The starting design was an antibody Fv directed at a bacterial glutaredoxin domain-containing protein, which it met mainly through CDR-H2, CDR-H3 and CDR-L3. All structures were modeled, and every binding effect was a prediction rather than a measurement.

Target: MDKVLIFGKDDCPYTSGAREDYIGRGIPFEYINVKKSKDGMKKMLEYSGGRREVPVIVEGKKITVGFGGGT

Starting design: VH: EVQLVQSGAEVKKPGSSVKVSCKASGYTFRRNAISWVRQAPGQGLEWMGEIVQVRKKTYYAQKFQGRVTITADESTSTAYMELSSLRSEDTAVYYCARAPILALFLDYWGQGTLVTVSS VL: NFMLTQPHSVSESPGKTVTISCTRSSGSIGSDSVQWYQQRPGSAPTTVIYRYSNRPSGVPDRFSGSIDSSSNSASLTISGLKTEDEADYYCQSLDISTNSDVFGGGTKLTVL

The two are predicted to dock like this:
């Protein structure tokens, strides 16, 4: 029963696209703005293996970088 | 090169427990998950669970919930699978396999550990 | 929550082409990537295809993977069959609703 995490930036259209998609499907998530959180950035980089591209989406054991083919 | 080396074969009595080790080398242990898959004689592959170290989470197949414990020791780059309350149906080869972050598949497999449960 | 169904066995002659199917029981085959593993007798599995159609380094290009949305299936195709291809083959996908890897039942390939 893992909560979905979306790491991203407010000005990233793919971050916005991901958030809108999860809202439209009624799937709850926590949004972490990595420009406003040093701990959020650190955790995102740990999950992504050092990649800085957003969004990083964590859904249970599935971790992906990007949404809809883009970052 | 990536290697997963498992502990040796074991013979166990029903009702006991077994703990199989999986020593990883050739990659950053913490950054990759370890999955456990078993195969009974003449049967297919059966997923048991996975430890995802970056999430600090362990996931178990419902069939094994309550009987299986999967752990990892980062200092020795070793994962463990312990199966309790053994039955004859648990006789199988037990594999560990690496699940890279972002890849969502099992790219390197250990050699397997035969566990025989007999009276 | 879903199953992956494979034929129990297939056979074909050396030099020919074989296709092994992997049919998903619910939800789309395109929703969760499909992997293929080869297991020779007495050996651990090895990966021959990941994410539907990609080959790991060292896997010959005569191994290929595809999906077909109309039949809700993935396929492993092996062309130019060799006797060393005789093995069991398993498809696998992630069931995100349970965070579980789902394996197909396996297909025994005989090269005659």
């Amino acid at each position: 029963m893992d909560k979905v995490l979306i790491f991203g930036k407010d000005d990233c259209p793919y971050t916005s696209g991901a958030r809108e998609d999860y809202i439209g499907r009624g799937i709850p998530f926590e949004y972490i703005n990595v420009k406003k959180s040093k701990d959020g950035m650190k955790k995102m980089l740990e999950y992504s293996g050092g990649r800085r591209e957003v969004p990083v989406i964590v859904e249970g054991k599935k971790i992906t970088v990007g949404f809809g083919g883009g970052t | 090169e990536v290697q997963l080396v498992q502990s040796g074969a074991e013979v166990k009595k029903p009702g006991s427990s077994v703990k199989v080790s999986c020593k990883a080398s050739g990659y950053t242990f913490r950054r990759n998950a370890i999955s456990w898959v078993r195969q009974a004689p003449g049967q297919g592959l059966e997923w048991m669970g996975e430890i995802v170290q970056v999430r600090k989470k362990t996931y178990y197949a419902q069939k094994f919930q309550g009987r299986v414990t999967i752990t990892a020791d980062e200092s020795t780059s070793t994962a463990y699978m312990e199966l309790s309350s053994l039955r004859s149906e648990d006789t199988a080869v037990y594999y560990c396999a690496r699940a890279p972050i972002l890849a969502l598949f099992l790219d390197y497999w250990g050699q397997g550990t035969l566990v025989t449960v007999s009276s | 929550n879903f199953m992956l169904t494979q034929p129990h066995s297939v056979s074909e002659s050396p030099g020919k082409t074989v296709t092994i199917s992997c049919t998903r029981s619910s939800g789309s085959i395109g929703s969760d990537s499909v992997q293929w593993y080869q297991q020779r007798p007495g050996s651990a599995p090895t990966t021959v295809i990941y994410r539907y159609s990609n080959r790991p380094s060292g896997v010959p290009d005569r191994f290929s993977g595809s999906i077909d949305s109309s039949s809700n299936s993935a396929s492993l195709t092996i062309s130019g069959l060799k006797t060393e291809d005789e093995a069991d083959y398993y498809c696998q996908s992630l069931d995100i609703s349970t965070n579980s890897d789902v394996f197909g039942g396996g297909t025994k390939l005989t090269v005659l």

HC and LC mark heavy- and light-chain residues, numbered sequentially along each chain; unmarked residues belong to the target. Lys61 formed salt bridges with HC Glu50 and LC Asp101, while HC Tyr59 and LC Leu94 packed against it. Tyr47, Val58, Ile63 and Val65 offered the heavy chain a largely nonpolar surface, and Asp2 paired with HC Lys57. Each step mutated the incumbent, the best design so far, which was replaced only by an improvement.

## Step 1

HC Val54→Asp and LC Ile96→Tyr replaced residues resting on Tyr47 and on Glu59 and Lys62, respectively. The model expected binding to fall sharply. No reliable pose emerged, though a charge beside Tyr47 or the bulkier ring may have fitted poorly.

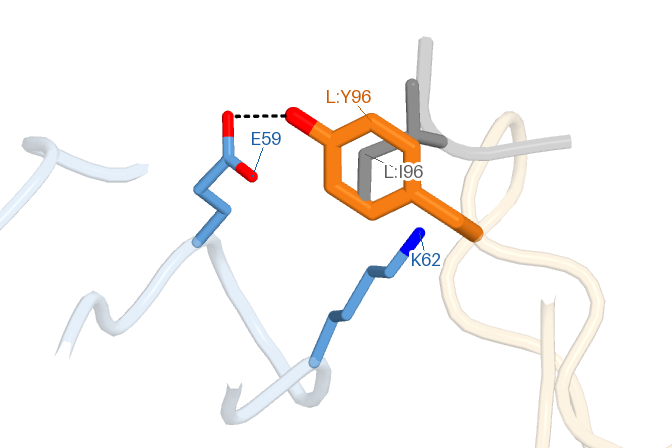
LC Ile96→Tyr is shown with the old side chain gray, the new one orange, and target Glu59 and Lys62 blue. The close-ups each come from a single predicted structure, whose polar contacts are dashed; the description keeps to bonds found in a majority of the models.

## Step 2

HC Glu50→Val altered a salt-bridge partner of Lys61, and LC Asn99→Glu a residue that touched Gly60 and hydrogen-bonded to the Lys61 backbone. This sequence was predicted to bind far more loosely. It could not be placed with confidence; removing a countercharge for Lys61 was a plausible cause.

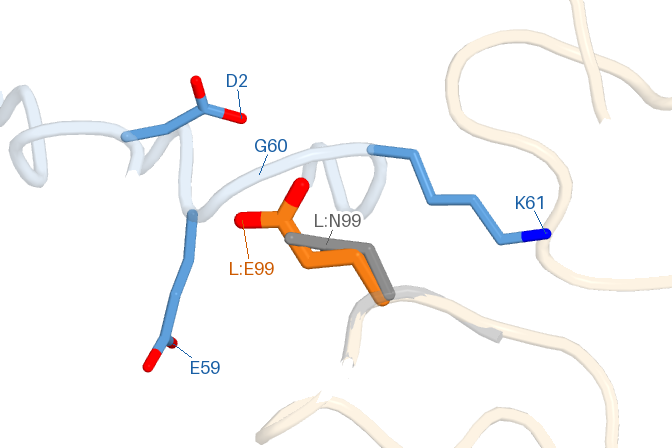
LC Asn99→Glu is overlaid on the earlier pose near Gly60 and Lys61.

## Step 3

HC Val54→Ile and HC Arg55→Phe changed two neighbors of Tyr47; the arginine also contacted Val58 and Ile63 and hydrogen-bonded to the Gly60 backbone. The pair was predicted to weaken binding. Both kept their packing, and phenylalanine added Lys61 but lost the hydrogen bond. Either new shape may have fitted less comfortably.

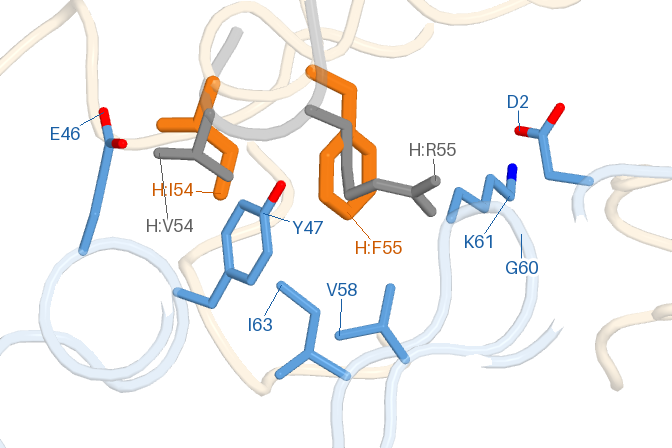
HC Arg55→Phe and HC Val54→Ile appear with Tyr47, Val58, Gly60, Lys61 and Ile63.

## Step 4

HC Tyr59→Thr replaced a ring that lay against Gly60 and Lys61 and hydrogen-bonded to Asp2 and the Gly60 backbone, while LC Ile96→Tyr revisited the Glu59 and Lys62 contact. Together they pushed predicted binding steeply downward. The pose was uncertain, but threonine was probably too short to reproduce the tyrosine's contacts.

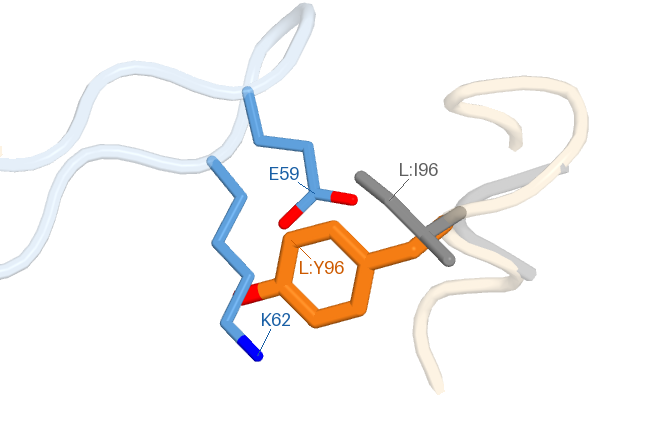
LC Ile96→Tyr is superimposed on the earlier pose beside Glu59 and Lys62.

## Step 5

HC Val54→Pro changed a Tyr47 contact, and LC Asn99→Gln lengthened the amide beside Gly60 and Lys61. Model output indicated impaired binding. Glutamine preserved the asparagine's interactions, whereas proline left Tyr47. HC Arg55 also lost Val58 and Gly60, and HC Arg30 its salt bridge to Glu46, suggesting that the heavy-chain loops had shifted.

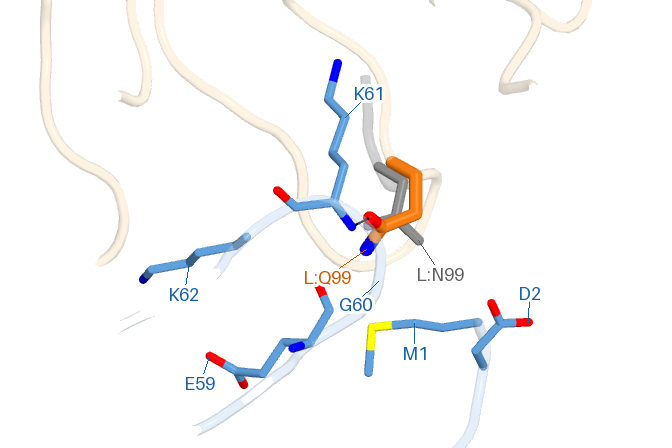
LC Asn99→Gln is shown among Glu59, Gly60, Lys61 and Lys62.

## Step 6

HC Tyr59→Trp and LC Leu94→Trp enlarged two residues flanking Lys61, the first also contacting Asp2 and Gly60, the second Lys62. The model expected a large drop in binding. No dependable arrangement was found, perhaps because two indole rings crowded the lysine.

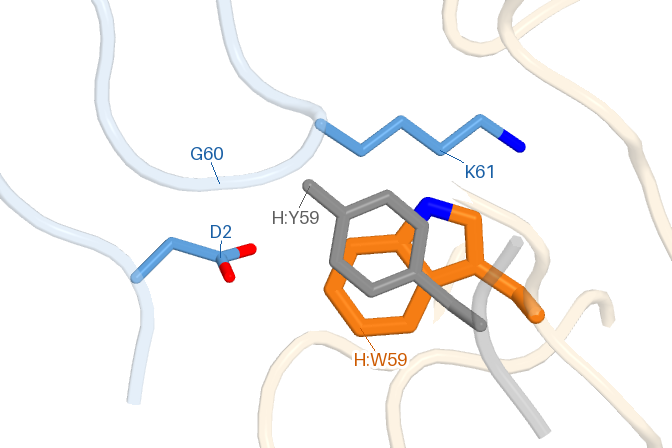
HC Tyr59→Trp appears with Asp2, Gly60 and Lys61.

## Step 7

HC Glu50→Tyr exchanged an acid paired with Lys61, and LC Ser100→Val a residue that only grazed it. The resulting sequence was predicted to bind much less tightly. Its placement was unresolved; as in step 2, the missing negative charge may have mattered.

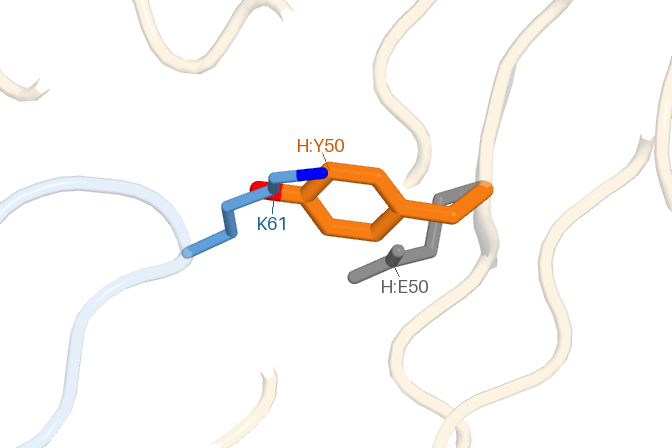
HC Glu50→Tyr is laid over the earlier pose next to Lys61.

## Step 8

HC Ala99→Val changed a CDR-H3 residue without stable target contact, and HC Ile101→Leu one resting on Ile63. These mutations were predicted to strengthen binding, and both entered the incumbent. Valine likewise made no lasting contact, leucine merely brushed Tyr47, Ser48 and Gly49, and the bridge from HC Arg30 to Glu46 disappeared. The contacts did not explain the gain.

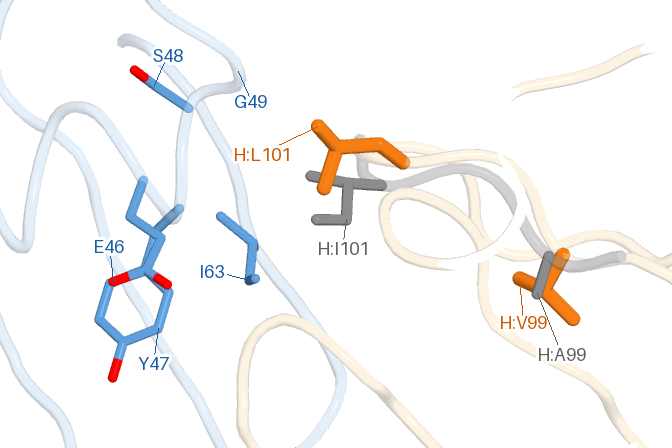
HC Ile101→Leu and HC Ala99→Val are shown with Tyr47, Ser48, Gly49 and Ile63.

## Step 9

HC Tyr59→Val replaced the ring contacting Asp2, Gly60 and Lys61, and LC Thr98→Tyr a residue just reaching Met1. The pair drove predicted binding far below the incumbent's. No trustworthy pose resulted. Valine offers neither ring nor hydroxyl, and all three replacements suggested a need for tyrosine's particular geometry.

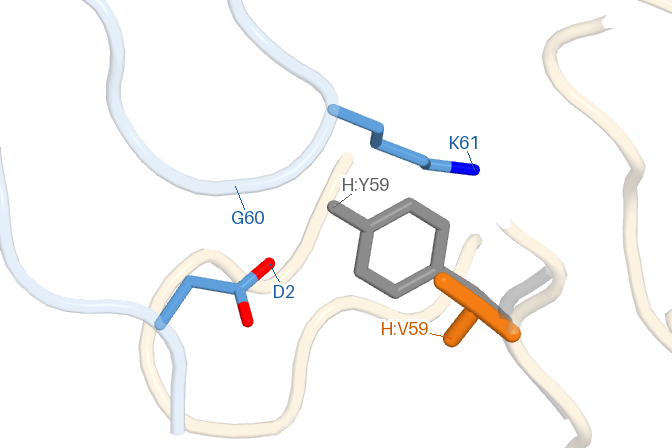
HC Tyr59→Val is overlaid on the earlier pose with Asp2, Gly60 and Lys61.

## Step 10

LC Ile96→Val shortened the side chain on Glu59 and Lys62, and LC Asn99→Tyr replaced a hydrogen-bond partner of the Lys61 backbone. The model reported severely impaired binding. The complex was poorly defined, but tyrosine may have been too large so near the target backbone.

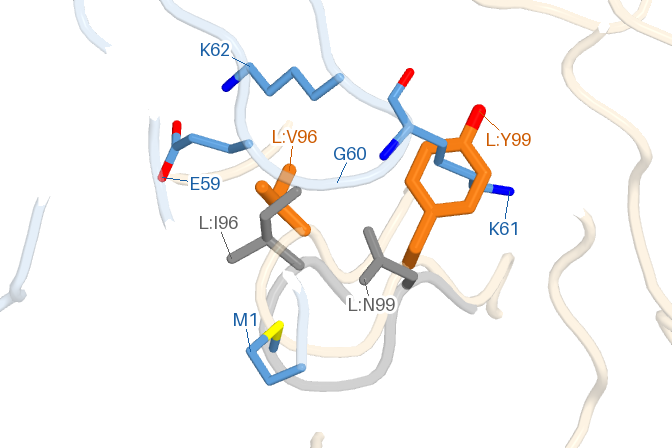
LC Asn99→Tyr and LC Ile96→Val are superimposed on the earlier pose along Glu59 to Lys62.

## Step 11

HC Arg55→Lys altered a residue that now bridged to Asp2 besides contacting Tyr47, Val58, Gly60 and Ile63; HC Leu102→Val trimmed one lying on Ser48, Ile63 and Val65. The model expected binding to fall greatly. Lysine kept the polar interactions and Tyr47 but lost Val58 and Ile63, and HC Lys57 stopped packing against Asp2. Valine retained the leucine's partners. Reduced nonpolar coverage from either mutation was a likely cost.

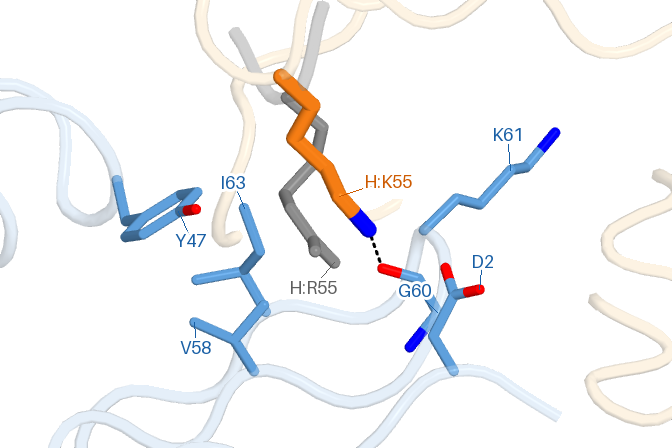
HC Arg55→Lys appears with Asp2, Tyr47, Val58, Gly60 and Ile63.

## Step 12

HC Lys57→Arg changed a residue packed and ion-paired with Asp2, and LC Asn99→Pro one hydrogen-bonded to the Lys61 backbone. The sequence containing both was predicted to bind more loosely. Arginine kept only the salt bridge, while proline touched Lys61 without the hydrogen bond, which it cannot donate. Either loss could have contributed.

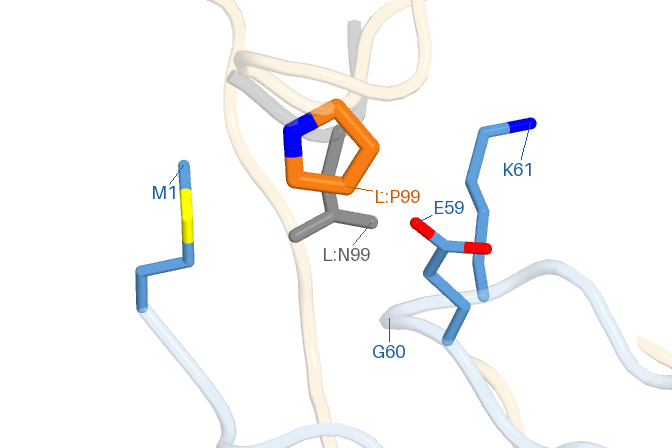
LC Asn99→Pro is shown near Glu59, Gly60 and Lys61.

## Step 13

HC Glu50→Asp and LC Ile96→Val each removed one carbon, beside Lys61 and beside Glu59 and Lys62, respectively. They were predicted to weaken binding. Both kept their partners, and contacts formed from HC Leu101 to Ile63 and LC Asn99 to Lys61. However, HC Tyr59 lost its Gly60 hydrogen bond and HC Lys57 its packing against Asp2, so the shorter side chains may have reseated the target unfavorably.

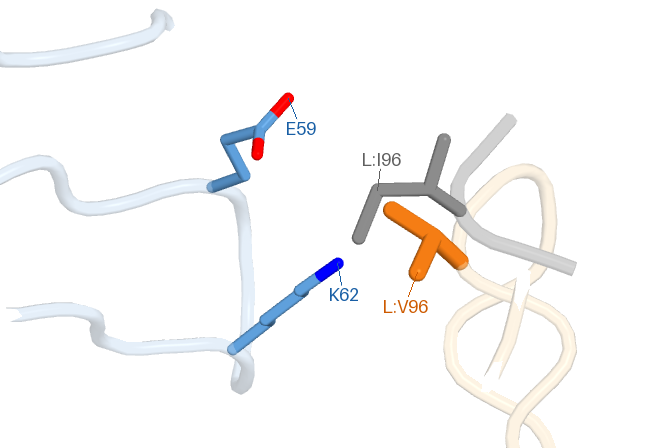
LC Ile96→Val appears beside Glu59 and Lys62.

## Step 14

HC Phe105→His changed a residue with no persistent target contact, and LC Asn99→Ser shortened the partner of the Lys61 backbone. The pair pushed predicted binding upward and was carried forward. Histidine gained no stable contact, while serine kept the hydrogen bond and also packed against Lys61. The smaller polar residue may have fitted more closely, although an indirect effect of histidine remained possible.

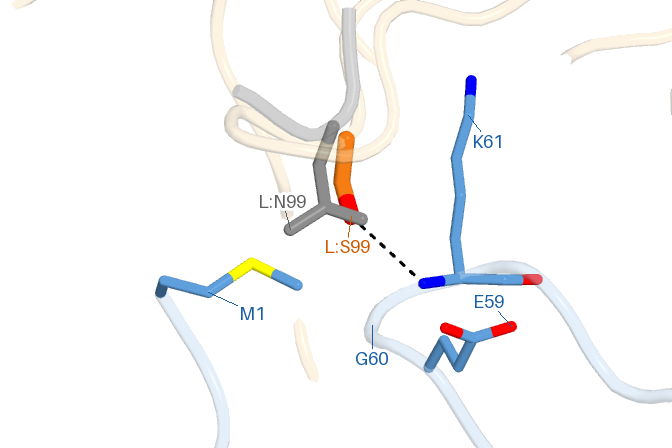
LC Asn99→Ser is shown with Glu59, Gly60 and Lys61.

## Step 15

HC Arg31→Lys replaced a residue that packed against Gly49 and hydrogen-bonded to its backbone. HC Arg55→Leu replaced one making polar contacts with Asp2 and Gly60 and resting on Tyr47 and Val58. Model output indicated improved binding, and both mutations joined the incumbent. Lysine had no steady partner; leucine gave up the polar contacts but packed against Tyr47, Val58, Lys61 and Ile63. Phenylalanine had reached the same residues in step 3, so a compact aliphatic shape may have suited them better, though neither mutation was tested alone.

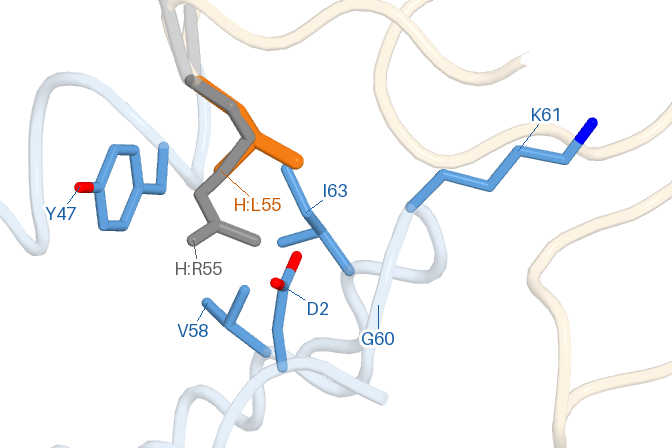
HC Arg55→Leu appears with Tyr47, Val58, Lys61 and Ile63.

## The resulting design

The best design combined HC Arg31→Lys, HC Arg55→Leu, HC Ala99→Val, HC Ile101→Leu, HC Phe105→His and LC Asn99→Ser. It was predicted to bind far better than the start, with a confidently modeled interface.

Final design: VH: EVQLVQSGAEVKKPGSSVKVSCKASGYTFRKNAISWVRQAPGQGLEWMGEIVQVLKKTYYAQKFQGRVTITADESTSTAYMELSSLRSEDTAVYYCARVPLLALHLDYWGQGTLVTVSS VL: NFMLTQPHSVSESPGKTVTISCTRSSGSIGSDSVQWYQQRPGSAPTTVIYRYSNRPSGVPDRFSGSIDSSSNSASLTISGLKTEDEADYYCQSLDISTSSDVFGGGTKLTVL

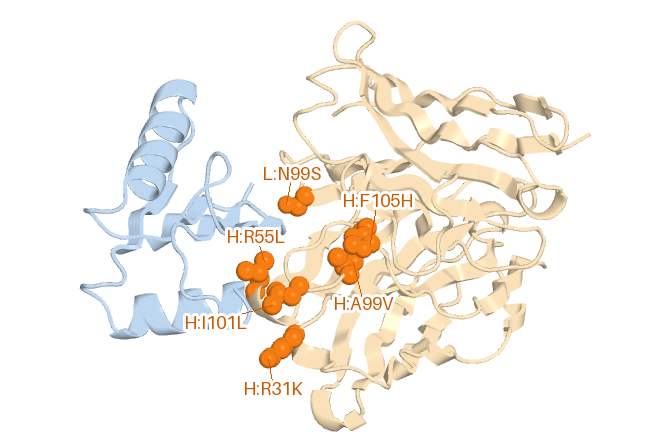
The whole complex shows the target in pale blue, the binder in pale orange and the mutated side chains as orange spheres.

The predictions favored enclosing Lys61 with acids at HC 50 (preferably glutamate) and LC 101, leucine at LC 94, and a small hydrogen-bonding residue such as serine at LC 99. They favored keeping HC Tyr59, which spanned Asp2, Gly60 and Lys61, and HC Lys57 opposite Asp2. Aliphatic side chains carried the rest: HC Leu55 and HC Leu102 covered Tyr47, Val58, Ile63 and Val65, while HC Leu104 and LC Ile96 lay against Lys62.

Because mutations came in pairs, these preferences remained inferences, and LC Asp101 and HC Leu104 were never varied. With that caveat, the predictions argued against neutralizing HC Glu50, replacing HC Tyr59 or HC Val54, shortening the aliphatic contacts, or introducing large aromatic residues into CDR-L3.